The target is a thioredoxin-dependent peroxiredoxin from Planctomycetota.

Target sequence: MEAAASARSPLIGMPAPAFTLADQDERPVSLSSLRGRWVVVYFYPRDDTPGCTCQASEFTRLLGRFHEMDAEVLGVSADPPARHRAFIKKFDLKVRLLSDLDHGIMARYGAWAESPLGPGHPGRVIRSTVVIDPDGVIRHHWPEVIPWGHAMRVRQKLEDLHAKTP

Starting minibinder sequence: QSFRELLEEMMAVDAELAAEEEEEEENGATEESERRKALLRAAIRRLNDEFDELLEGNGNKEQMLRLAQEMEDEQERRHQ

This is the structural model for those sequences.
């Protein structure tokens, strides 16, 4: 039962890989500091592209619903904090955006695909999302998603998970 | 192909993938379900590229994004 044969995410039920990443204001955000809350982490290719703007805007519109469920929403890309700040300002976004400059955290979450052409060729970010519970355990994983309508699916899943974990 | 048609296709593929994931949670994965999910994810990659291309090449980006939001809001109401 190697990872190549499974469509089910091996991440579900496991401790979420640890991270400390700078947010748009260059403040460190550690996953461990969010224990006690639900955490939605979504991985996206690049700031200020149409898909990424749609996704971030949808999470922004629903952010109150996530906060009502005691959940934080974090977007992760390889963009530096200054680009995150510009992106946030341009589209009036309310989500926190974290900088994974070398794709190391994305890779640990299955959100990075290396180029099939080998070293020297750019890999790509896989648009994906995890839901992490208050104990730091991944409870759901979308390994590849569309940018439109996805935030609503995440909100619904979080509601379902709350119903199971009072 | 219109933007609305693209959004409808994205919604359909996403819903089919969600249904496969729900089936897997209840009954476990099979080789057939894994193949179906792989095809659906490949379609998602194509549709994501089309979404980006269409919006980047269109002078009415704001109107197109408003349509996407209206369709999302309609989906929300249908689940109420």
């Amino acid at each position: 039962m190697e990872a190549a044969a499974s469509a089910r995410s091996p991440l579900i039920g496991m401790p979420a890989p640890a991270f400390t990443l700078a947010d748009q204001d260059e403040r460190p955000v550690s996953l461990s500091s969010l224990r006690g809350r639900w955490v939605v982490v979504y991985f996206y290719p690049r700031d200020d592209t149409p898909g990424c703007t749609c996704q971030a805007s949808e999470f922004t519109r629903l952010l109150g619903r996530f906060h009502e469920m005691d959940a934080e929403v974090l977007g992760v890309s390889a963009d530096p904090p200054a680009r995150h700040r510009a992106f946030i300002k341009k589209f009036d976004l309310k989500v926190r955006l974290l900088s994974d400059l070398d794709h190391g955290i994305m890779a640990r979450y299955g959100a990075w695909a290396e180029s099939p052409l080998g070293p020297g060729h750019p890999g790509r970010v896989i648009r994906s999302t995890v839901v992490i519970d208050p104990d730091g355990v991944i409870r759901h994983h979308w390994p590849e998603v569309i940018p439109w309508g996805h935030a609503m699916r995440v909100r619904q899943k979080l509601e379902d998970l709350h119903a199971k974990t009072p | 192909q219109s933007f609305r048609e693209l959004l409808e296709e994205m919604m359909a593929v996403d819903a089919e993938l969600a249904a496969e994931e729900e089936e897997e949670e209840e009954n476990g994965a099979t080789e057939e379900s894994e193949r179906r999910k792989a095809l659906l994810r490949a379609a998602i990659r194509r549709l994501n590229d089309e979404f980006d291309e269409l919006l980047e090449g269109n002078g009415n980006k704001e109107q197109m994004l408003r349509l996407a939001q209206e369709m999302e809001d309609e989906q929300e109401r249908r689940h109420q």

All structures and binding outcomes here are computer predictions, not measurements.

We begin with E72M/E76W, and predicted affinity increases. On binder helix 3, Glu72 pairs with target Arg61 but lies near the like-charged target Glu58; Met72 instead rests against target Trp148. Trp76 gives up salt bridges to target Arg65 and Arg155, keeps target Met152 and adds target Leu62. Nonpolar contact and relief of repulsion plausibly outweigh the lost ion pairs. This design becomes the parent.

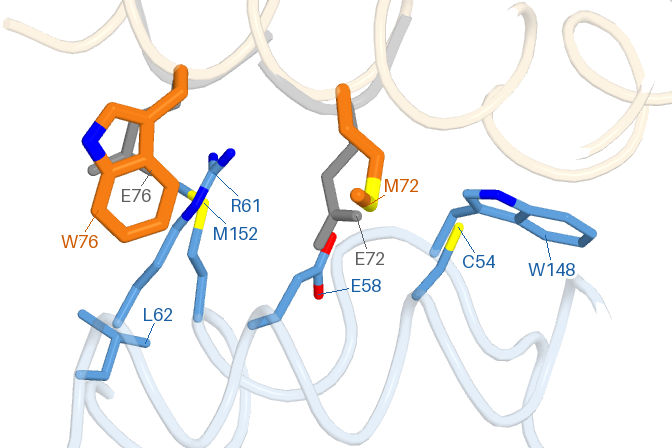
E72M/E76W near target Glu58, Arg61, Leu62, Trp148 and Met152, with old side chains gray, new ones orange and target residues blue. Each close-up shows one of several predicted models, with close polar atoms joined by dashes; a bond that most other predictions lack is treated as absent in the text.

With A18S/I44Y, the modelled interface deteriorates sharply. In the parent, Ala18 on helix 1 touches target Arg153, and Ile44 on helix 2 lies along target Glu144, Val145 and Ile146. The mutant cannot be placed reliably, so crowding by tyrosine is only a guess. The parent stays.

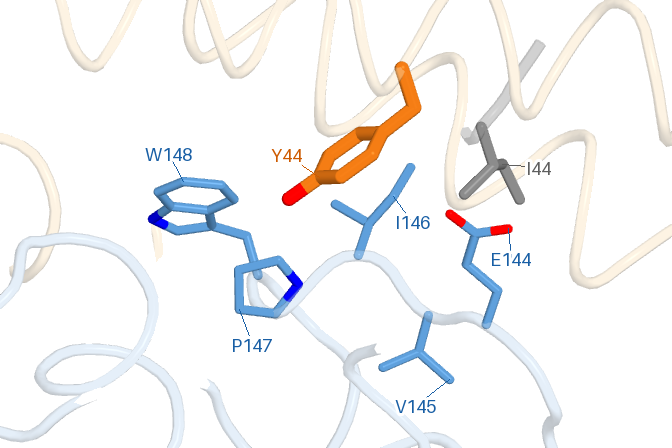
I44Y beside the target loop from Glu144 to Trp148.

K61R/A68P is predicted to be tolerated, with no real gain. On helix 3, Lys61 only grazes target Pro50, and its replacement sits near another positive charge, target Arg46. Pro68 keeps the alanine's contact with target Trp148, which may explain the neutral result despite proline's tendency to disrupt helices. Neither mutation is kept.

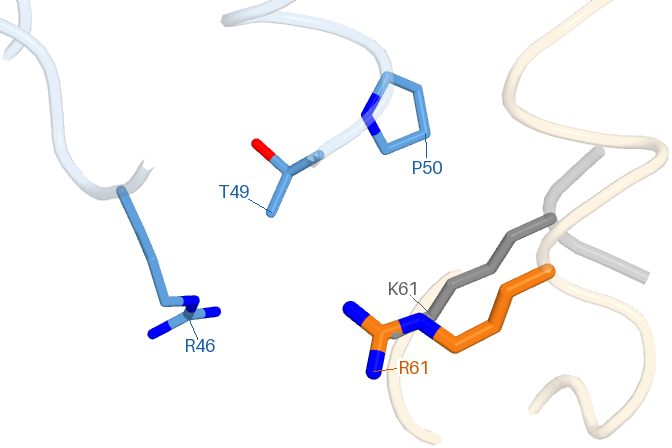
K61R with target Arg46, Thr49 and Pro50.

Predicted affinity decreases steeply with D14I/L65M. The parent's Asp14 forms a salt bridge with target Arg153, while its Leu65 meets target Pro50, Thr53 and Phe91. Isoleucine would deprive the arginine of a polar partner, but the mutant has no dependable bound structure in which to check this. The pair is dropped.

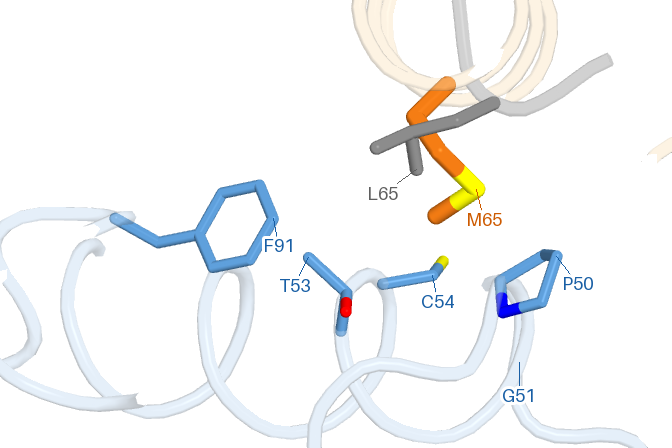
L65M among target Pro50, Thr53, Cys54 and Phe91.

L7Q/E56W leaves predicted affinity about level. Gln7 on helix 1 still lies against target Trp148, so that contact does not seem to require leucine. Binder position 56, without a steady partner in the parent, now reaches target Arg46, while binder Met72 loses target Trp148. The parent is retained.

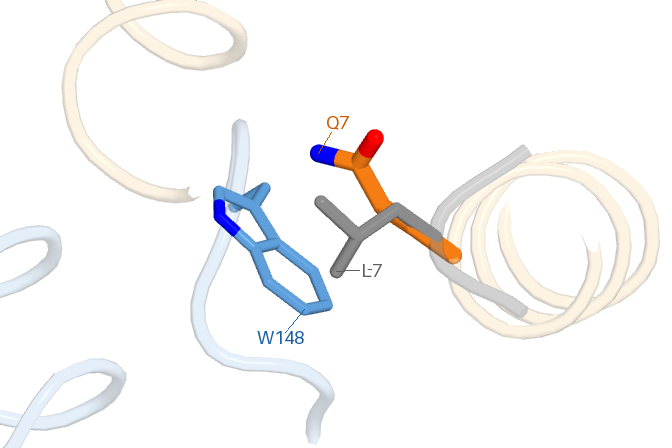
L7Q next to target Trp148.

M11R/D14N is predicted to improve binding. On helix 1, Met11 only brushes the target, whereas Arg11 lies against target Trp148, an aromatic partner that suits arginine. Asn14 replaces the salt bridge to target Arg153 with a hydrogen bond and adds one to the backbone of target Trp148; unlike aspartate, its amide can donate as well as accept. Either mutation could be responsible, and both enter the parent.

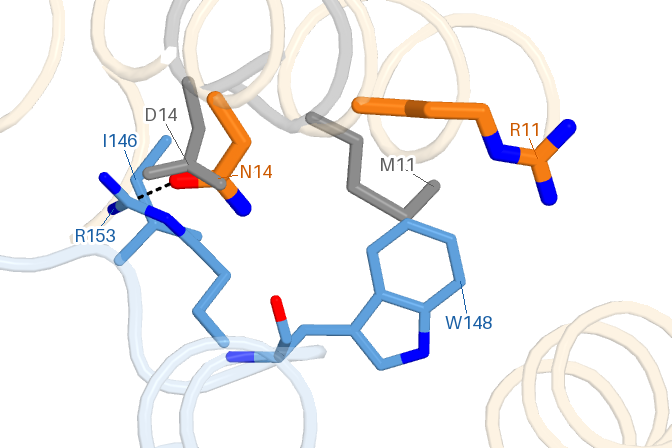
M11R/D14N with target Ile146, Trp148 and Arg153.

The next step, A68V/W76L, is predicted to be very damaging. Val68 still touches target Trp148 but loses alanine's backbone hydrogen bond to it, and binder Met72 parts from target Trp148 and Gly149. The branched valine may hold helix 3 away from this loop. Leu76 keeps target Leu62 and Met152, though it offers less surface than tryptophan. We keep the parent.

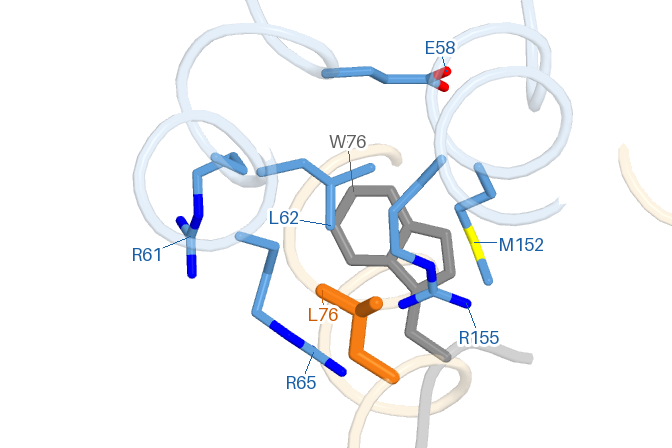
W76L facing target Leu62, Arg65, Met152 and Arg155.

L7F/F51D is predicted to impair binding severely. Phe51 on helix 2 covers target Pro50, Gly51 and Cys54; Asp51 makes only glancing contacts, and the binder shifts position. Phe7 stays against target Trp148. A charge in place of a ring on a largely nonpolar patch is the likelier cause, although this step does not isolate it. Both mutations are discarded.

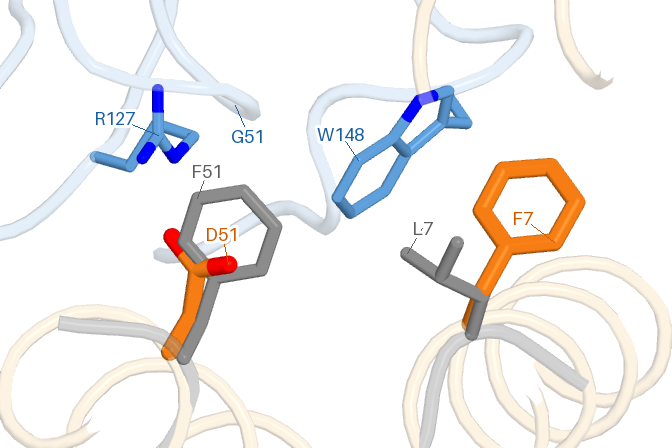
L7F/F51D with target Gly51, Arg127 and Trp148.

The modelled interface improves with A18D/H79E. Ala18 hardly reaches target Arg153, but Asp18 forms a salt bridge with it, as binder Glu21 loses its own bridge and binder Asn14 its hydrogen bond to that arginine. Glu79 on helix 3 merely skims target Met152, where histidine had no steady contact. A better placed acid on helix 1 is a reasonable explanation. This is the new parent.

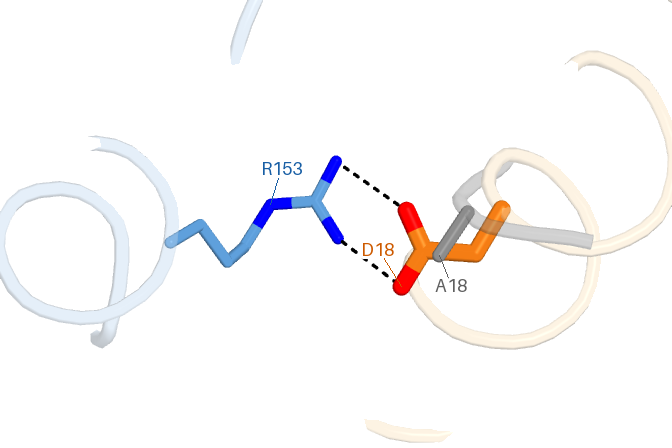
A18D opposite target Arg153.

R41W/I44Y brings a large decrease in predicted affinity. The parent's Arg41 contacts target Pro143 and pairs with target Glu144, and its Ile44 lies along the same loop. No trustworthy complex emerges for the mutant. Both designs containing Tyr44 behave this way, which suggests limited room there without clearing Trp41. The parent stands.

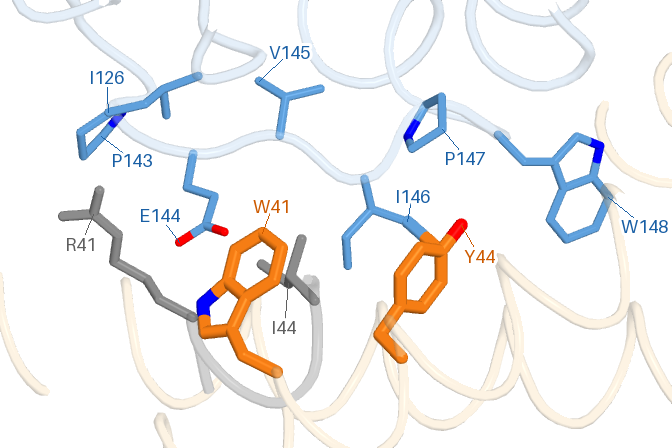
R41W/I44Y near target Ile126 and the loop from Pro143 to Trp148.

Under I44V/N48Y, the modelled interface deteriorates greatly. The shorter Val44 holds target Ile146 but loses target Glu144 and Val145. Tyr48 gains a hydrogen bond to target Arg127 and contact with target Pro147, yet gives up asparagine's hydrogen bond to the backbone of target Val145. A close fit along this loop seems worth more than the new contacts, and neither mutation is carried forward.

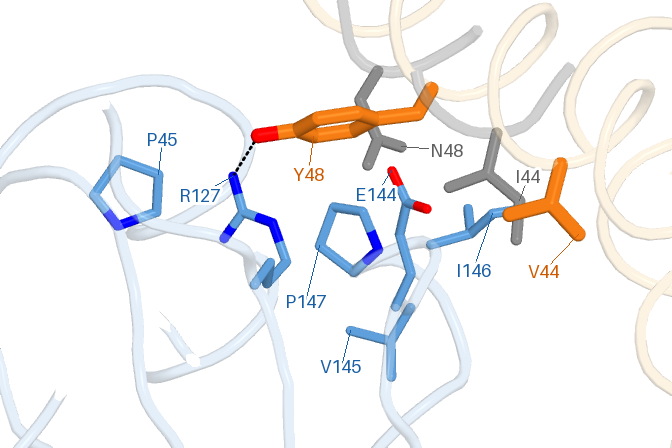
I44V/N48Y with target Arg127 and Glu144 through Pro147.

E21S/R45E is predicted to be strongly damaging. Arg45 on helix 2 pairs with target Glu144 while lying near target Arg124; Glu45 reverses this, attracting the arginine and facing the acid. Ser21 loses only a faint contact with target His140. The two salt bridges may therefore be unequal, with target Glu144 the more useful partner. The parent is unchanged.

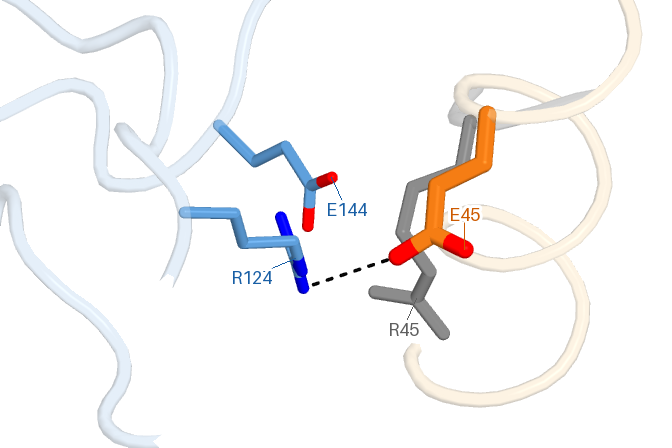
R45E with target Arg124 and Glu144.

Predicted binding hardly changes with E22R/Q75E. Binder position 22 has no steady target contact before or after, and Glu75 gains only a light touch on target Met152. These positions appear peripheral, and the mutations are not adopted.

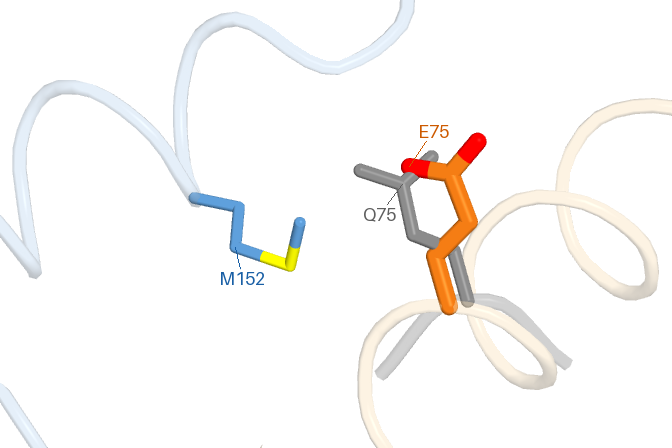
Q75E near target Met152.

For E24D/D52Q, predicted affinity decreases markedly. The shorter Asp24 on helix 1 loses the salt bridge to target Arg8. Gln52 on helix 2 still touches target Pro50 but lacks aspartate's hydrogen bond to the backbone of target Gly51. Either loss could matter, since even modest substitutions can upset polar geometry. We return to the parent.

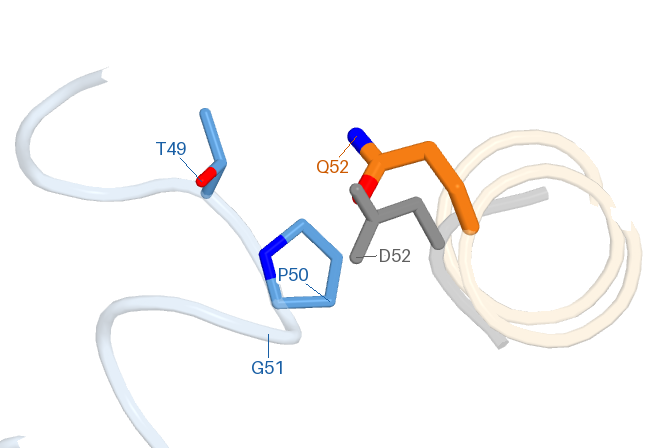
D52Q beside target Thr49, Pro50 and Gly51.

F51L/L65K is predicted to impair binding greatly. Leu51 contacts target Trp148 instead of target Pro50, Gly51 and Cys54. Binder Leu65 also touches that cysteine, whereas Lys65 only grazes target Thr53 and Phe91. Both mutations thus withdraw nonpolar contact from one patch, a plausible cause, and both are set aside.

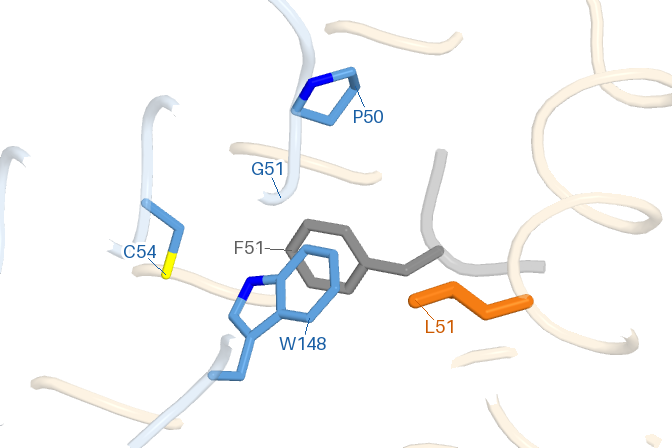
F51L with target Pro50, Gly51, Cys54 and Trp148.

The modelled interface deteriorates heavily with M10L/W76L. Leu10 retains target Ile146 and Trp148, and Leu76 retains target Leu62 and Met152, so their contacts do not explain the result, though binder Val13 and Arg41 lose theirs. Both designs with Leu76 fare poorly, hinting that the broad tryptophan ring matters. The parent remains.

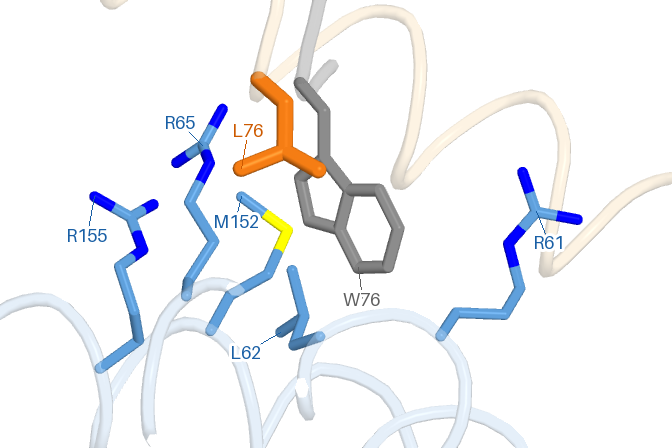
W76L near target Arg61, Leu62, Arg65, Met152 and Arg155.

N14Y/D52M is predicted to be highly damaging. The parent's Asn14 sits against target Arg153, and its Asp52 hydrogen bonds to the backbone of target Gly51. Added bulk at the first site or lost polarity at the second could be responsible, but the mutant's placement is too uncertain to tell. It is not kept.

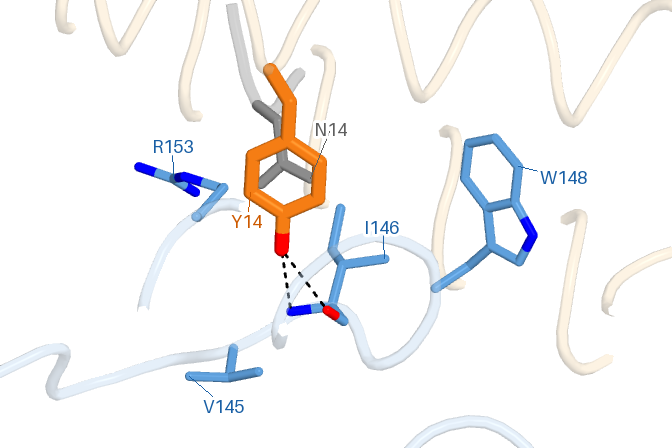
N14Y among target Val145, Ile146, Trp148 and Arg153.

With L7A/R41K, predicted affinity decreases sharply. Lys41 preserves the charge but loses the salt bridge to target Glu144 and scarcely reaches target Pro143, suggesting that arginine's length and shape count. Ala7 still touches target Trp148, but binder Ala68 and Met71 no longer lie against it, so either mutation may contribute. The parent is kept.

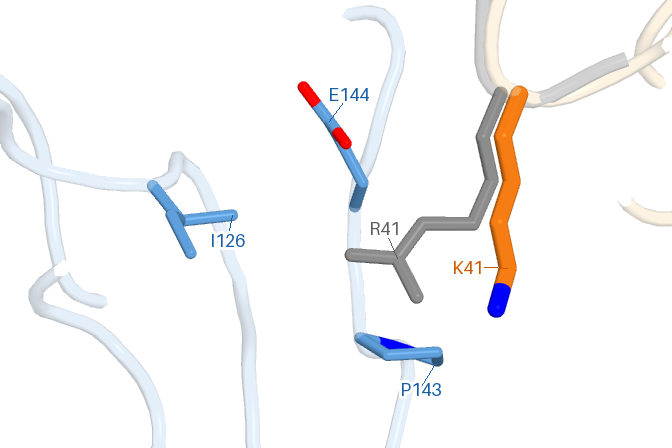
R41K with target Ile126, Pro143 and Glu144.

The best design carries M11R/D14N/A18D/E72M/E76W/H79E. Its interface is modelled with confidence, and its predicted binding is far better than that of the start.

Final sequence: QSFRELLEEMRAVNAELDAEEEEEEENGATEESERRKALLRAAIRRLNDEFDELLEGNGNKEQMLRLAQEMMDEQWRREQ

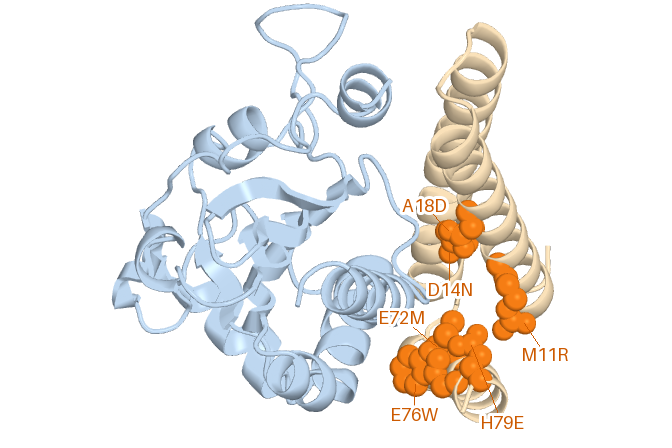
The final complex, with the target pale blue, the binder pale orange and side chains that differ from the start as orange spheres.

The predictions favor a binder that surrounds target Trp148, here with Leu7, Met10, Arg11, Met71, Met72 and a compact residue at 68. They also favor nonpolar cover on two other patches: binder Phe51 and Leu65 over the target's Pro50 to Cys54 region, and binder Trp76 over target Leu62 and Met152. Along the target loop from Pro143 to Ile146, the preferred binder residues are isoleucine at 44, asparagine at 48 to bond with the backbone, and arginines at 41 and 45 to pair with target Glu144. Binder Asn14 and Asp18 suit target Arg153, while binder Glu24 reaches target Arg8 and binder Asp52 the backbone of target Gly51.

Because the mutations come in pairs, single-position lessons remain inferences. With that caution, the predictions favor avoiding bulky or nonpolar residues at binder position 14, tyrosine at 44 or 48, an acid at 45, charges at 51 or 65, and leucine in place of the aromatic rings at 51 and 76.